Designing a minibinder against antibiotic biosynthesis monooxygenase

The surface of antibiotic biosynthesis monooxygenase that this binder covers centres on a loop of alanine, glycine and proline, which runs into a strand bearing leucine and valine. Helices present positively charged arginines nearby, and other strands contribute a mixed patch of leucine, aspartate and arginine.

Target sequence: MVLEVALIDVTPGHEDDFAAAYAQARPILAGSEGCRSVRMTRGVESPTRFVLLVEWDSVEAHDVNFRQTERFGRWRGLIGPHFAGPPLVEHFVDVPA

Starting design, a helical minibinder of 89 residues: SPSSRERREARRREARVEIAKARRILREMDPEDPRFRRAILRRMKRIYRALGLGGSIGELEDFMAENSSAEVRRELLRHLDFLERLFLS

Structure prediction before any mutation:
Amino acid sequence: MVLEVALIDVTPGHEDDFAAAYAQARPILAGSEGCRSVRMTRGVESPTRFVLLVEWDSVEAHDVNFRQTERFGRWRGLIGPHFAGPPLVEHFVDVPA
Amino acid sequence: SPSSRERREARRREARVEIAKARRILREMDPEDPRFRRAILRRMKRIYRALGLGGSIGELEDFMAENSSAEVRRELLRHLDFLERLFLS
Repeated sequence: MVLEVALIDVTPGHEDDFAAAYAQARPILAGSEGCRSVRMTRGVESPTRFVLLVEWDSVEAHDVNFRQTERFGRWRGLIGPHFAGPPLVEHFVDVPA
Repeated sequence: SPSSRERREARRREARVEIAKARRILREMDPEDPRFRRAILRRMKRIYRALGLGGSIGELEDFMAENSSAEVRRELLRHLDFLERLFLS
């Protein structure tokens, strides 16, 4: 399991439209094979900044079962118009404790 | 610890130098120049690597493919300001 962390800067004034677009787009992402959970968060200090958190079986699942598929095009078509630049995306694993 | 700090400072200096180069391209090069997209992508990749964002280069490439050259110019100028605030302030 890996956690995708996507930092998304949204065009100022588009925050509500972005959230509405995400609500429409969420099932497309969540329905991808190997997607375990999807959570979108909005910045408190910077309300135009959002962080998308997605648990995947693996980085390969994110890439092959979502980014390389028509699902990605549908997702991007809904939320992409509200981006104020490219999202920053990284994957993380748990730190054992 | 001092060598670890020195390496971090060197990466930050590199990022600032590459951001300055990227801004010059975005401000001064005609966005309709056929070399514009390649020139700016090369600089953005160096910035991303210096900031530890190599994993996000695919998102950068997708963004550029989805937008006109005029939009790329405008949005990447804003994006550079954002990267400076987040990583270099």

The binder meets this surface mainly through its third and fourth helices. Every structure and outcome here is computed, so statements about binding describe the predicted quality of an interface and rest on no experiment. Each variant is made from the working design, meaning the best so far, and is compared with it. A mutation is carried forward only where this is stated.

1. What happens when we change Glu59 to Leu in the binder's third helix? The variant is predicted to bind far more weakly. Glu59 forms salt bridges with the target's Arg67 and Arg76 while resting against its Pro87 and Val89. With leucine, the model finds no reliable placement for the binder. A purely hydrocarbon side chain probably leaves those arginines without a polar partner.

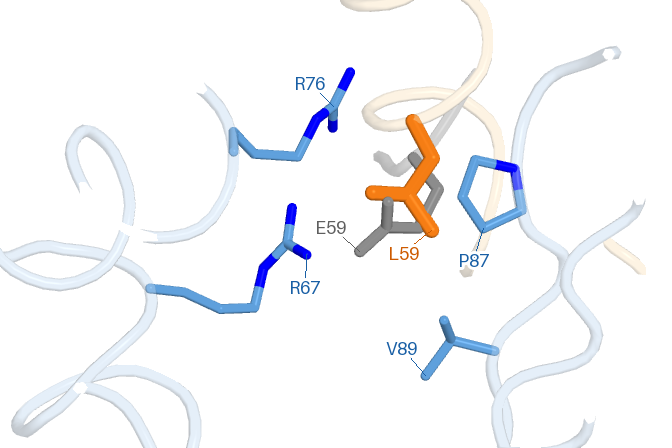
Glu59 to Leu, with the old side chain gray, the new one orange, and the target's Arg67, Arg76, Pro87 and Val89 blue. These views use one predicted model apiece and draw its polar contacts as dashes; the text follows the consensus of the predictions, so the two can differ.

2. How does Glu66 to Gln fare, two turns along the same helix? Predicted binding is reduced. Glu66 lies against the target's Arg76 and pairs with its charge. Glutamine has nearly the same shape but is neutral, so lost attraction may matter in this design, although the new complex is too uncertain to inspect.

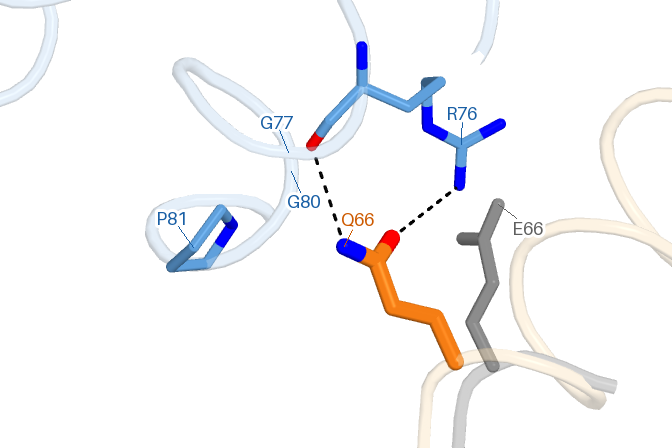
Glu66 to Gln, with the target's Arg76, Gly77, Gly80 and Pro81.

3. What about His79 to Tyr, in the fourth helix? This variant is less likely to bind, by the model. His79 sits against Pro86 in the target's loop. The longer tyrosine may crowd that spot, but no dependable structure emerges to confirm it.

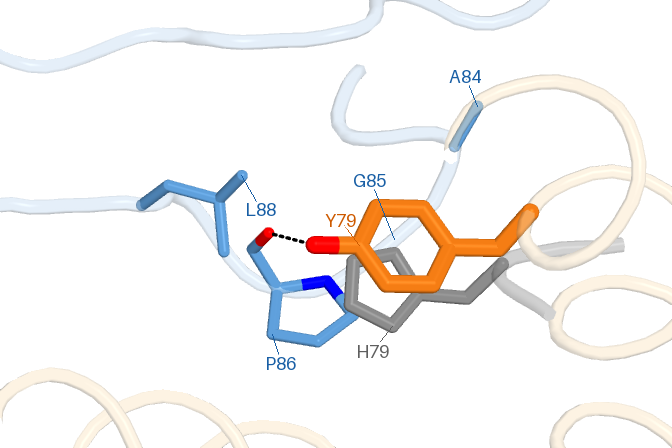
His79 to Tyr, beside the target's Ala84, Gly85, Pro86 and Leu88.

4. Does it matter if we change the neighbouring Arg78 to Met? Predicted binding is essentially unchanged. The arginine only grazes the target's Thr11 and Ala84, and methionine makes no lasting contact. The positive charge appears to contribute little in this design.

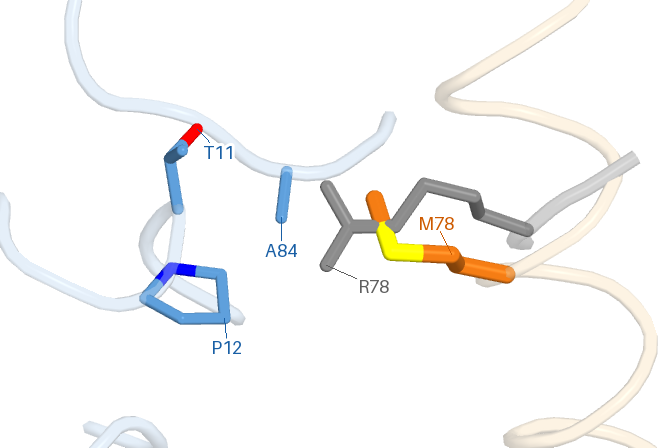
Arg78 to Met, with the target's Thr11, Pro12 and Ala84.

5. What does Phe87 to Trp do, near the end of the binder? Predicted binding stays about level. Phenylalanine rests on the target's Leu88, whereas tryptophan only brushes it. A larger ring does not automatically mean more packing.

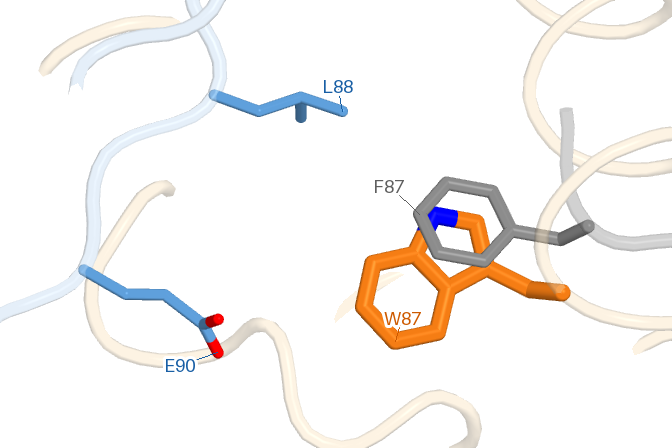
Phe87 to Trp, near the target's Leu88 and Glu90.

6. And Tyr48 to Phe, which removes a hydroxyl from the second helix? The result is a predicted loss. Tyr48 leans on the target's Leu88, something phenylalanine could also do in principle, yet the model no longer settles on a complex. The hydroxyl seems to matter, but the contacts do not show why.

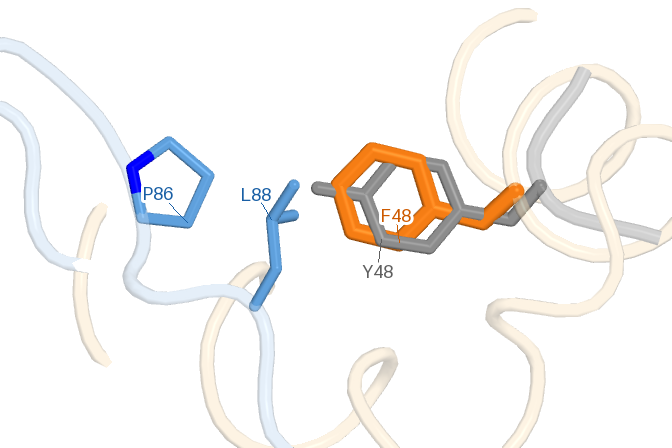
Tyr48 to Phe, with the target's Pro86 and Leu88.

7. What follows from Gly55 to Arg, early in the third helix? There is no clear predicted gain or loss. Glycine is only just in reach of the target's Val89 and Glu90. Arginine merely skims Val89 and forms no salt bridge with Glu90, so an opposite charge nearby is no guarantee of pairing.

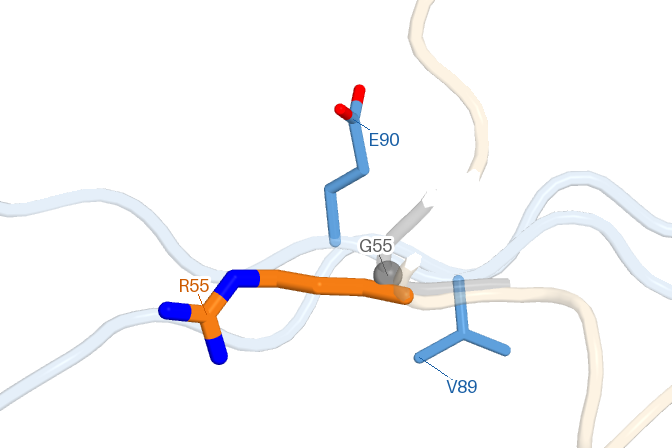
Gly55 to Arg, near the target's Val89 and Glu90.

8. How about Phe82 to Tyr, which adds a hydroxyl to the fourth helix? This variant is predicted to bind more tightly and becomes the working design. Phenylalanine contacts the target's Leu7 and Arg49, while tyrosine keeps Arg49 and exchanges Leu7 for Asp9. A polar tip plausibly suits these charged strand residues. The predicted gain comes even though the binder's Ser56 stops packing against the target's Leu88.

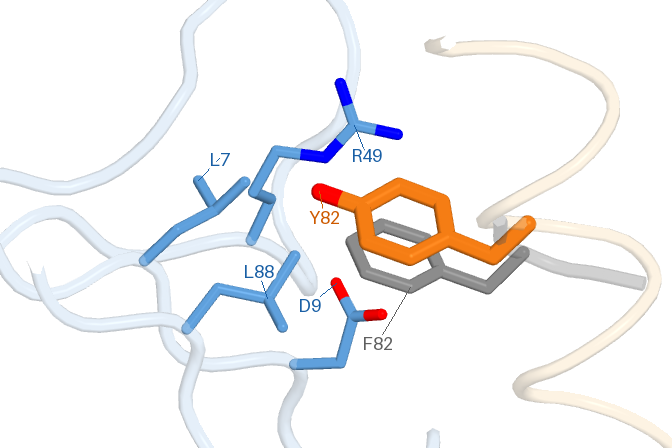
Phe82 to Tyr, with the target's Leu7, Asp9, Arg49 and Leu88.

9. With Tyr82 in the binder, what does Glu66 to Gln do? Predicted binding is again reduced. This time the contacts can be read: a hydrogen bond to the target's Arg76 replaces the salt bridge and packing. In this setting, the neutral amide seems an incomplete substitute for the charge.

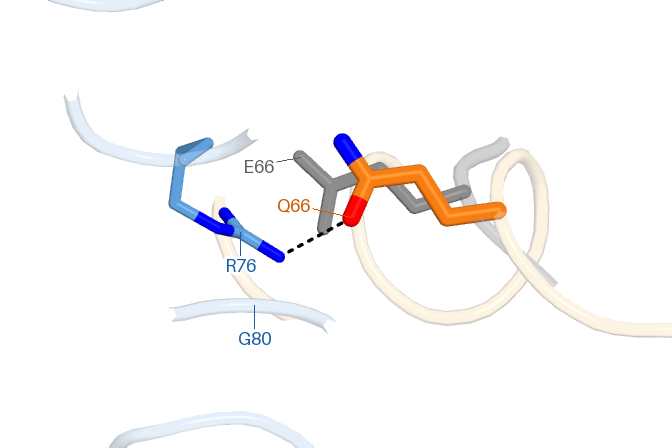
Glu66 to Gln, beside the target's Arg76 and Gly80.

10. What if we change Tyr48 to Pro? The predicted loss is large. The ring that meets the target's Leu88 is gone, and the binder cannot be placed with confidence. Proline also lacks the backbone hydrogen that a helix uses for hydrogen bonding, so it may distort the second helix as well.

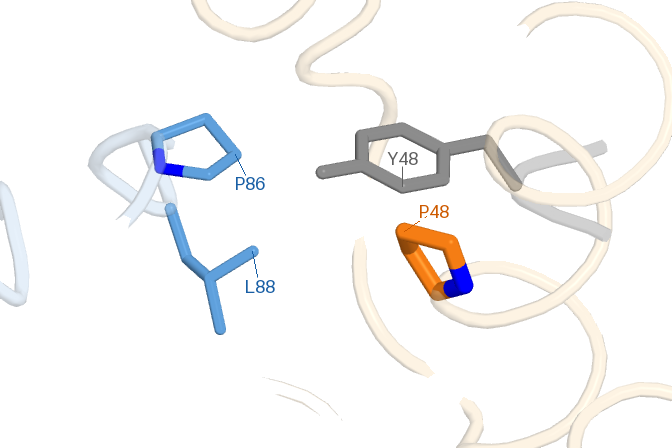
Tyr48 to Pro, with the target's Pro86 and Leu88.

11. Where does Phe63 to Ser, in the third helix, leave us? The variant is predicted to bind more weakly. Phenylalanine covers the target's Gly85 and Pro86, but serine reaches only Pro86. Elsewhere, the binder's Leu53, Ser56 and Phe87 settle onto the target's Leu88 as His79 leaves it. The binder's Glu75 and Arg85 also draw away from the target's Ala84 and Arg49, respectively. This reshuffling apparently cannot replace a broad ring lying over the loop.

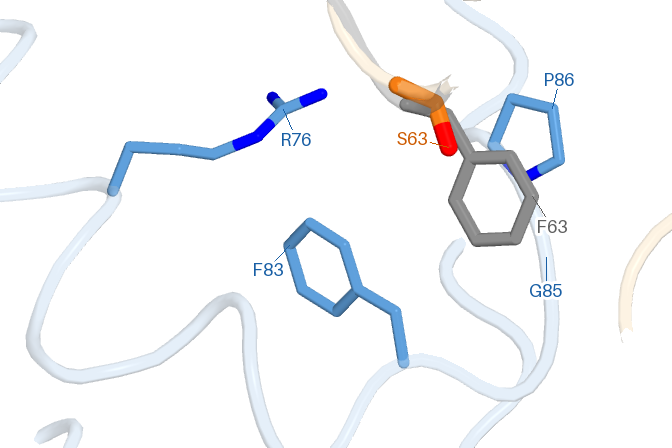
Phe63 to Ser, with the target's Arg76, Phe83, Gly85 and Pro86.

12. What comes of Glu75 to Ala, in the fourth helix? Predicted binding is improved, and Ala75 joins Tyr82 in the working design. Glutamate presses against the target's Ala84, while alanine only lightly touches Ala84 and Gly85. The binder's Ser56 also regains its packing against the target's Leu88. This stretch of loop offers no positive partner, so removing the acid may spare the cost of shielding a charge from water.

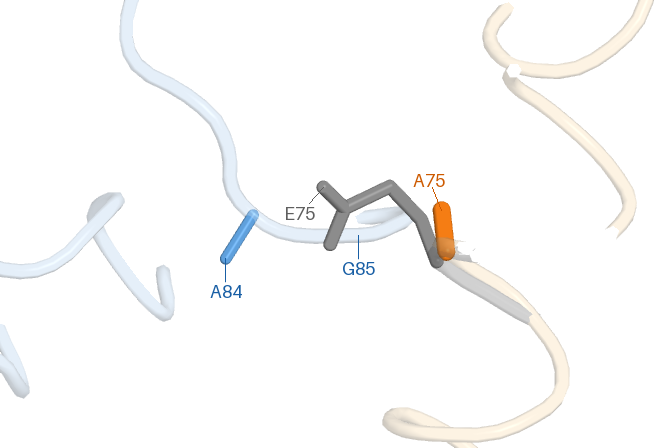
Glu75 to Ala, beside the target's Ala84 and Gly85.

13. How does the design respond to Ser56 to Ala, in the third helix? It is less likely to bind, by the model. Serine touches the target's Leu88 and forms a hydrogen bond to the backbone of its Val89. Alanine has no hydroxyl and retains only a glancing contact with Val89, which suggests that serine helps hold the helix against the strand.

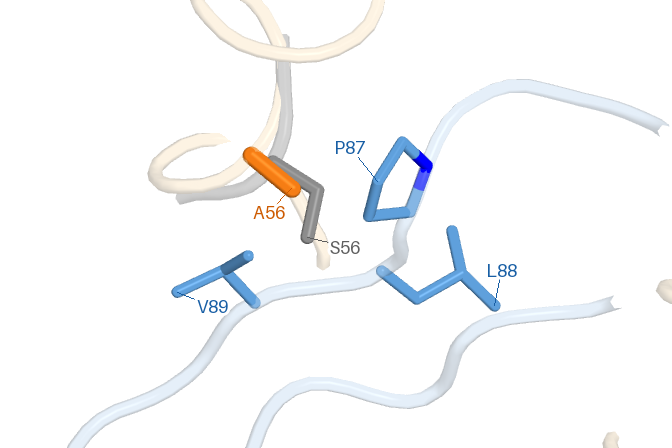
Ser56 to Ala, with the target's Pro87, Leu88 and Val89.

14. Now that the binder also carries Ala75, what does Glu66 to Gln do? Predicted binding is about unchanged. Glutamine again trades the salt bridge and packing at the target's Arg76 for a hydrogen bond. Here it also lies against the target's Gly80, and the binder's Phe63 reaches the target's Ala84. These additions may offset the missing charge. The same mutation can fare differently as the surrounding design changes.

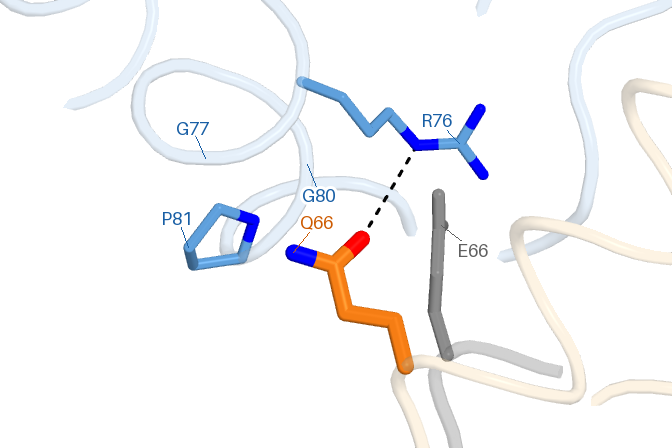
Glu66 to Gln, shown with the target's Arg76, Gly77, Gly80 and Pro81.

15. What about Asp62 to Ser, a turn earlier in that helix? The variant is predicted to bind about as tightly as the working design. Aspartate's salt bridge to the target's Arg67 disappears, and serine makes only faint contact with Arg67, Phe72 and Arg76. Meanwhile the binder's Tyr82 picks up packing against the target's Asp9. Either the bridge adds little or that packing compensates.

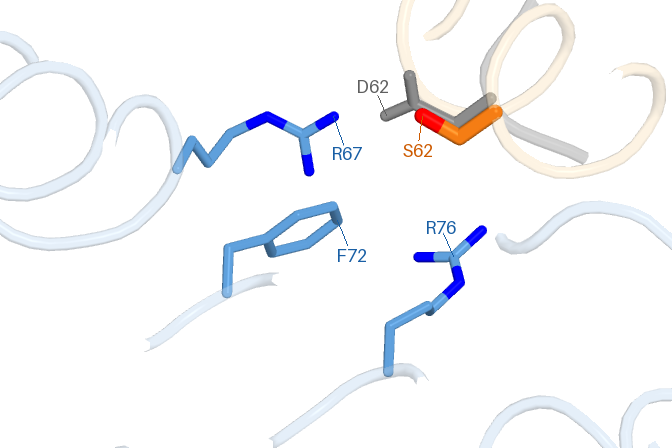
Asp62 to Ser, near the target's Arg67, Phe72 and Arg76.

16. What should we expect from Glu59 to Gln? Predicted binding holds roughly steady. The salt bridges to the target's Arg67 and Arg76 are lost, but glutamine forms a hydrogen bond with Arg76, keeps the contact with Val89 and adds Pro87. The binder's Phe63 also gains contact with the target's Ala84. Set beside leucine, tried in an earlier design, this suggests that polarity matters more here than charge itself.

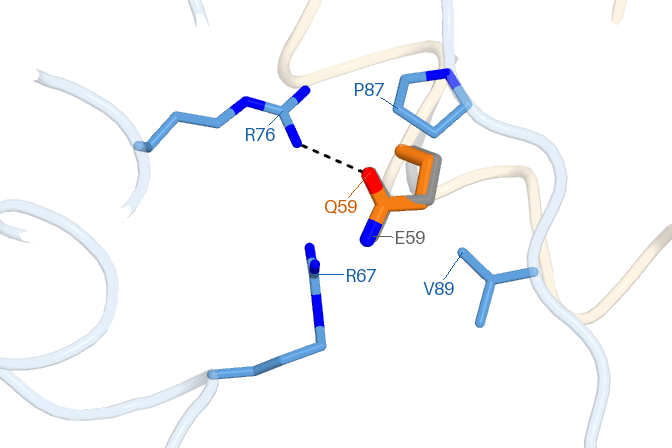
Glu59 to Gln, with the target's Arg67, Arg76, Pro87 and Val89.

17. What happens with Tyr82 to Gln, replacing a ring with an amide? It brings a predicted gain, and Gln82 enters the working design. Just before this mutation, tyrosine's packing is with the target's Arg49. Glutamine gives that up for a hydrogen bond to the target's Asp9, while the binder's Phe63 extends onto the target's Ala84. The progression from phenylalanine through tyrosine to glutamine suggests that this patch prefers a hydrogen-bond donor to aromatic bulk.

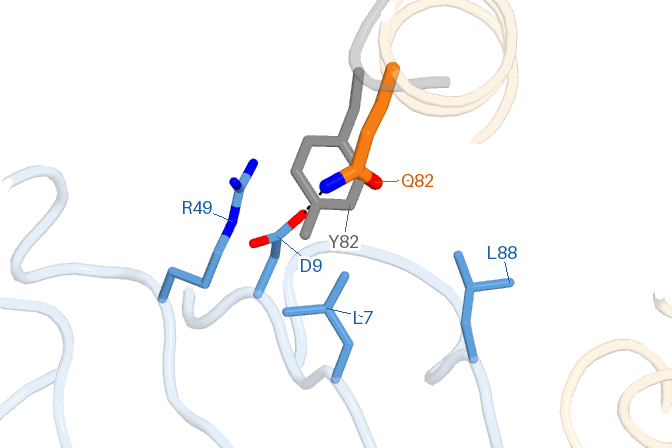
Tyr82 to Gln, with the target's Leu7, Asp9, Arg49 and Leu88.

18. And Glu66 to Asp, which keeps the charge on a shorter side chain? Predicted binding is much the same, so Glu66 stays. Aspartate preserves the salt bridge to the target's Arg76 but no longer packs against it. The binder's Asp62 leaves the target's Phe72 to lie against Arg76 and pair with it, while the binder's Glu59 loses its own bridge to that arginine. The acids appear able to share this job.

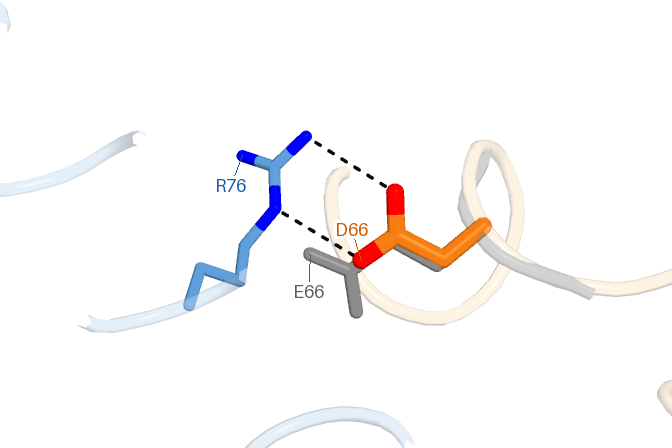
Glu66 to Asp, beside the target's Arg76.

The best design overall is variant 17. It differs from the start by Glu75 to Ala and Phe82 to Gln, and is predicted to bind far more tightly, with a confidently modelled interface.

Final sequence: SPSSRERREARRREARVEIAKARRILREMDPEDPRFRRAILRRMKRIYRALGLGGSIGELEDFMAENSSAEVRRALLRHLDQLERLFLS

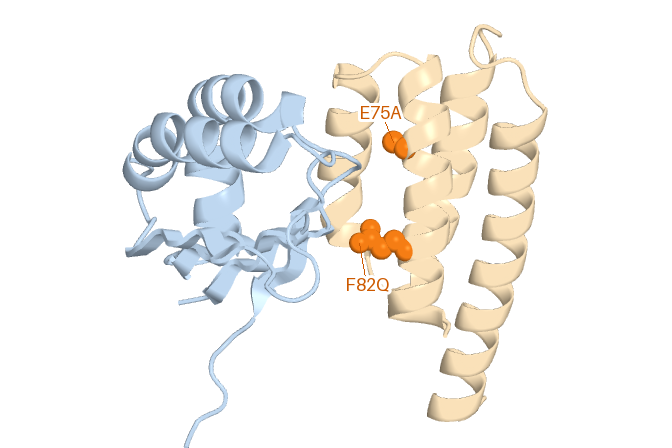
The whole final complex, with the target pale blue, the binder pale orange, and the changed side chains, Ala75 and Gln82, as orange spheres.

What, then, does this target want from a binder? Over its central loop and strand, the predictions favor close packing. The binder's Phe63 spans the target's Phe83 through Pro86, and the binder's Leu60, Leu76 and His79 gather around that proline. The target's Leu88 is covered by the binder's Tyr48, His79 and Leu83, with the small hydroxyl side chain of Ser56 bonding to the adjacent target backbone.

Facing the target's Arg67 and Arg76, the predictions favor a polar, largely acidic cluster at binder positions 59, 62 and 66. Each tolerates a neutral polar replacement on its own in a later design, though an acid is the safer choice at 66. They also favor a small uncharged residue at binder position 75, and an amide at 82 that can reach the target's Asp9. By the model, the binder mutations to avoid are leucine at 59, proline or phenylalanine at 48, tyrosine at 79, and those that strip the ring from 63 or the hydroxyl from 56.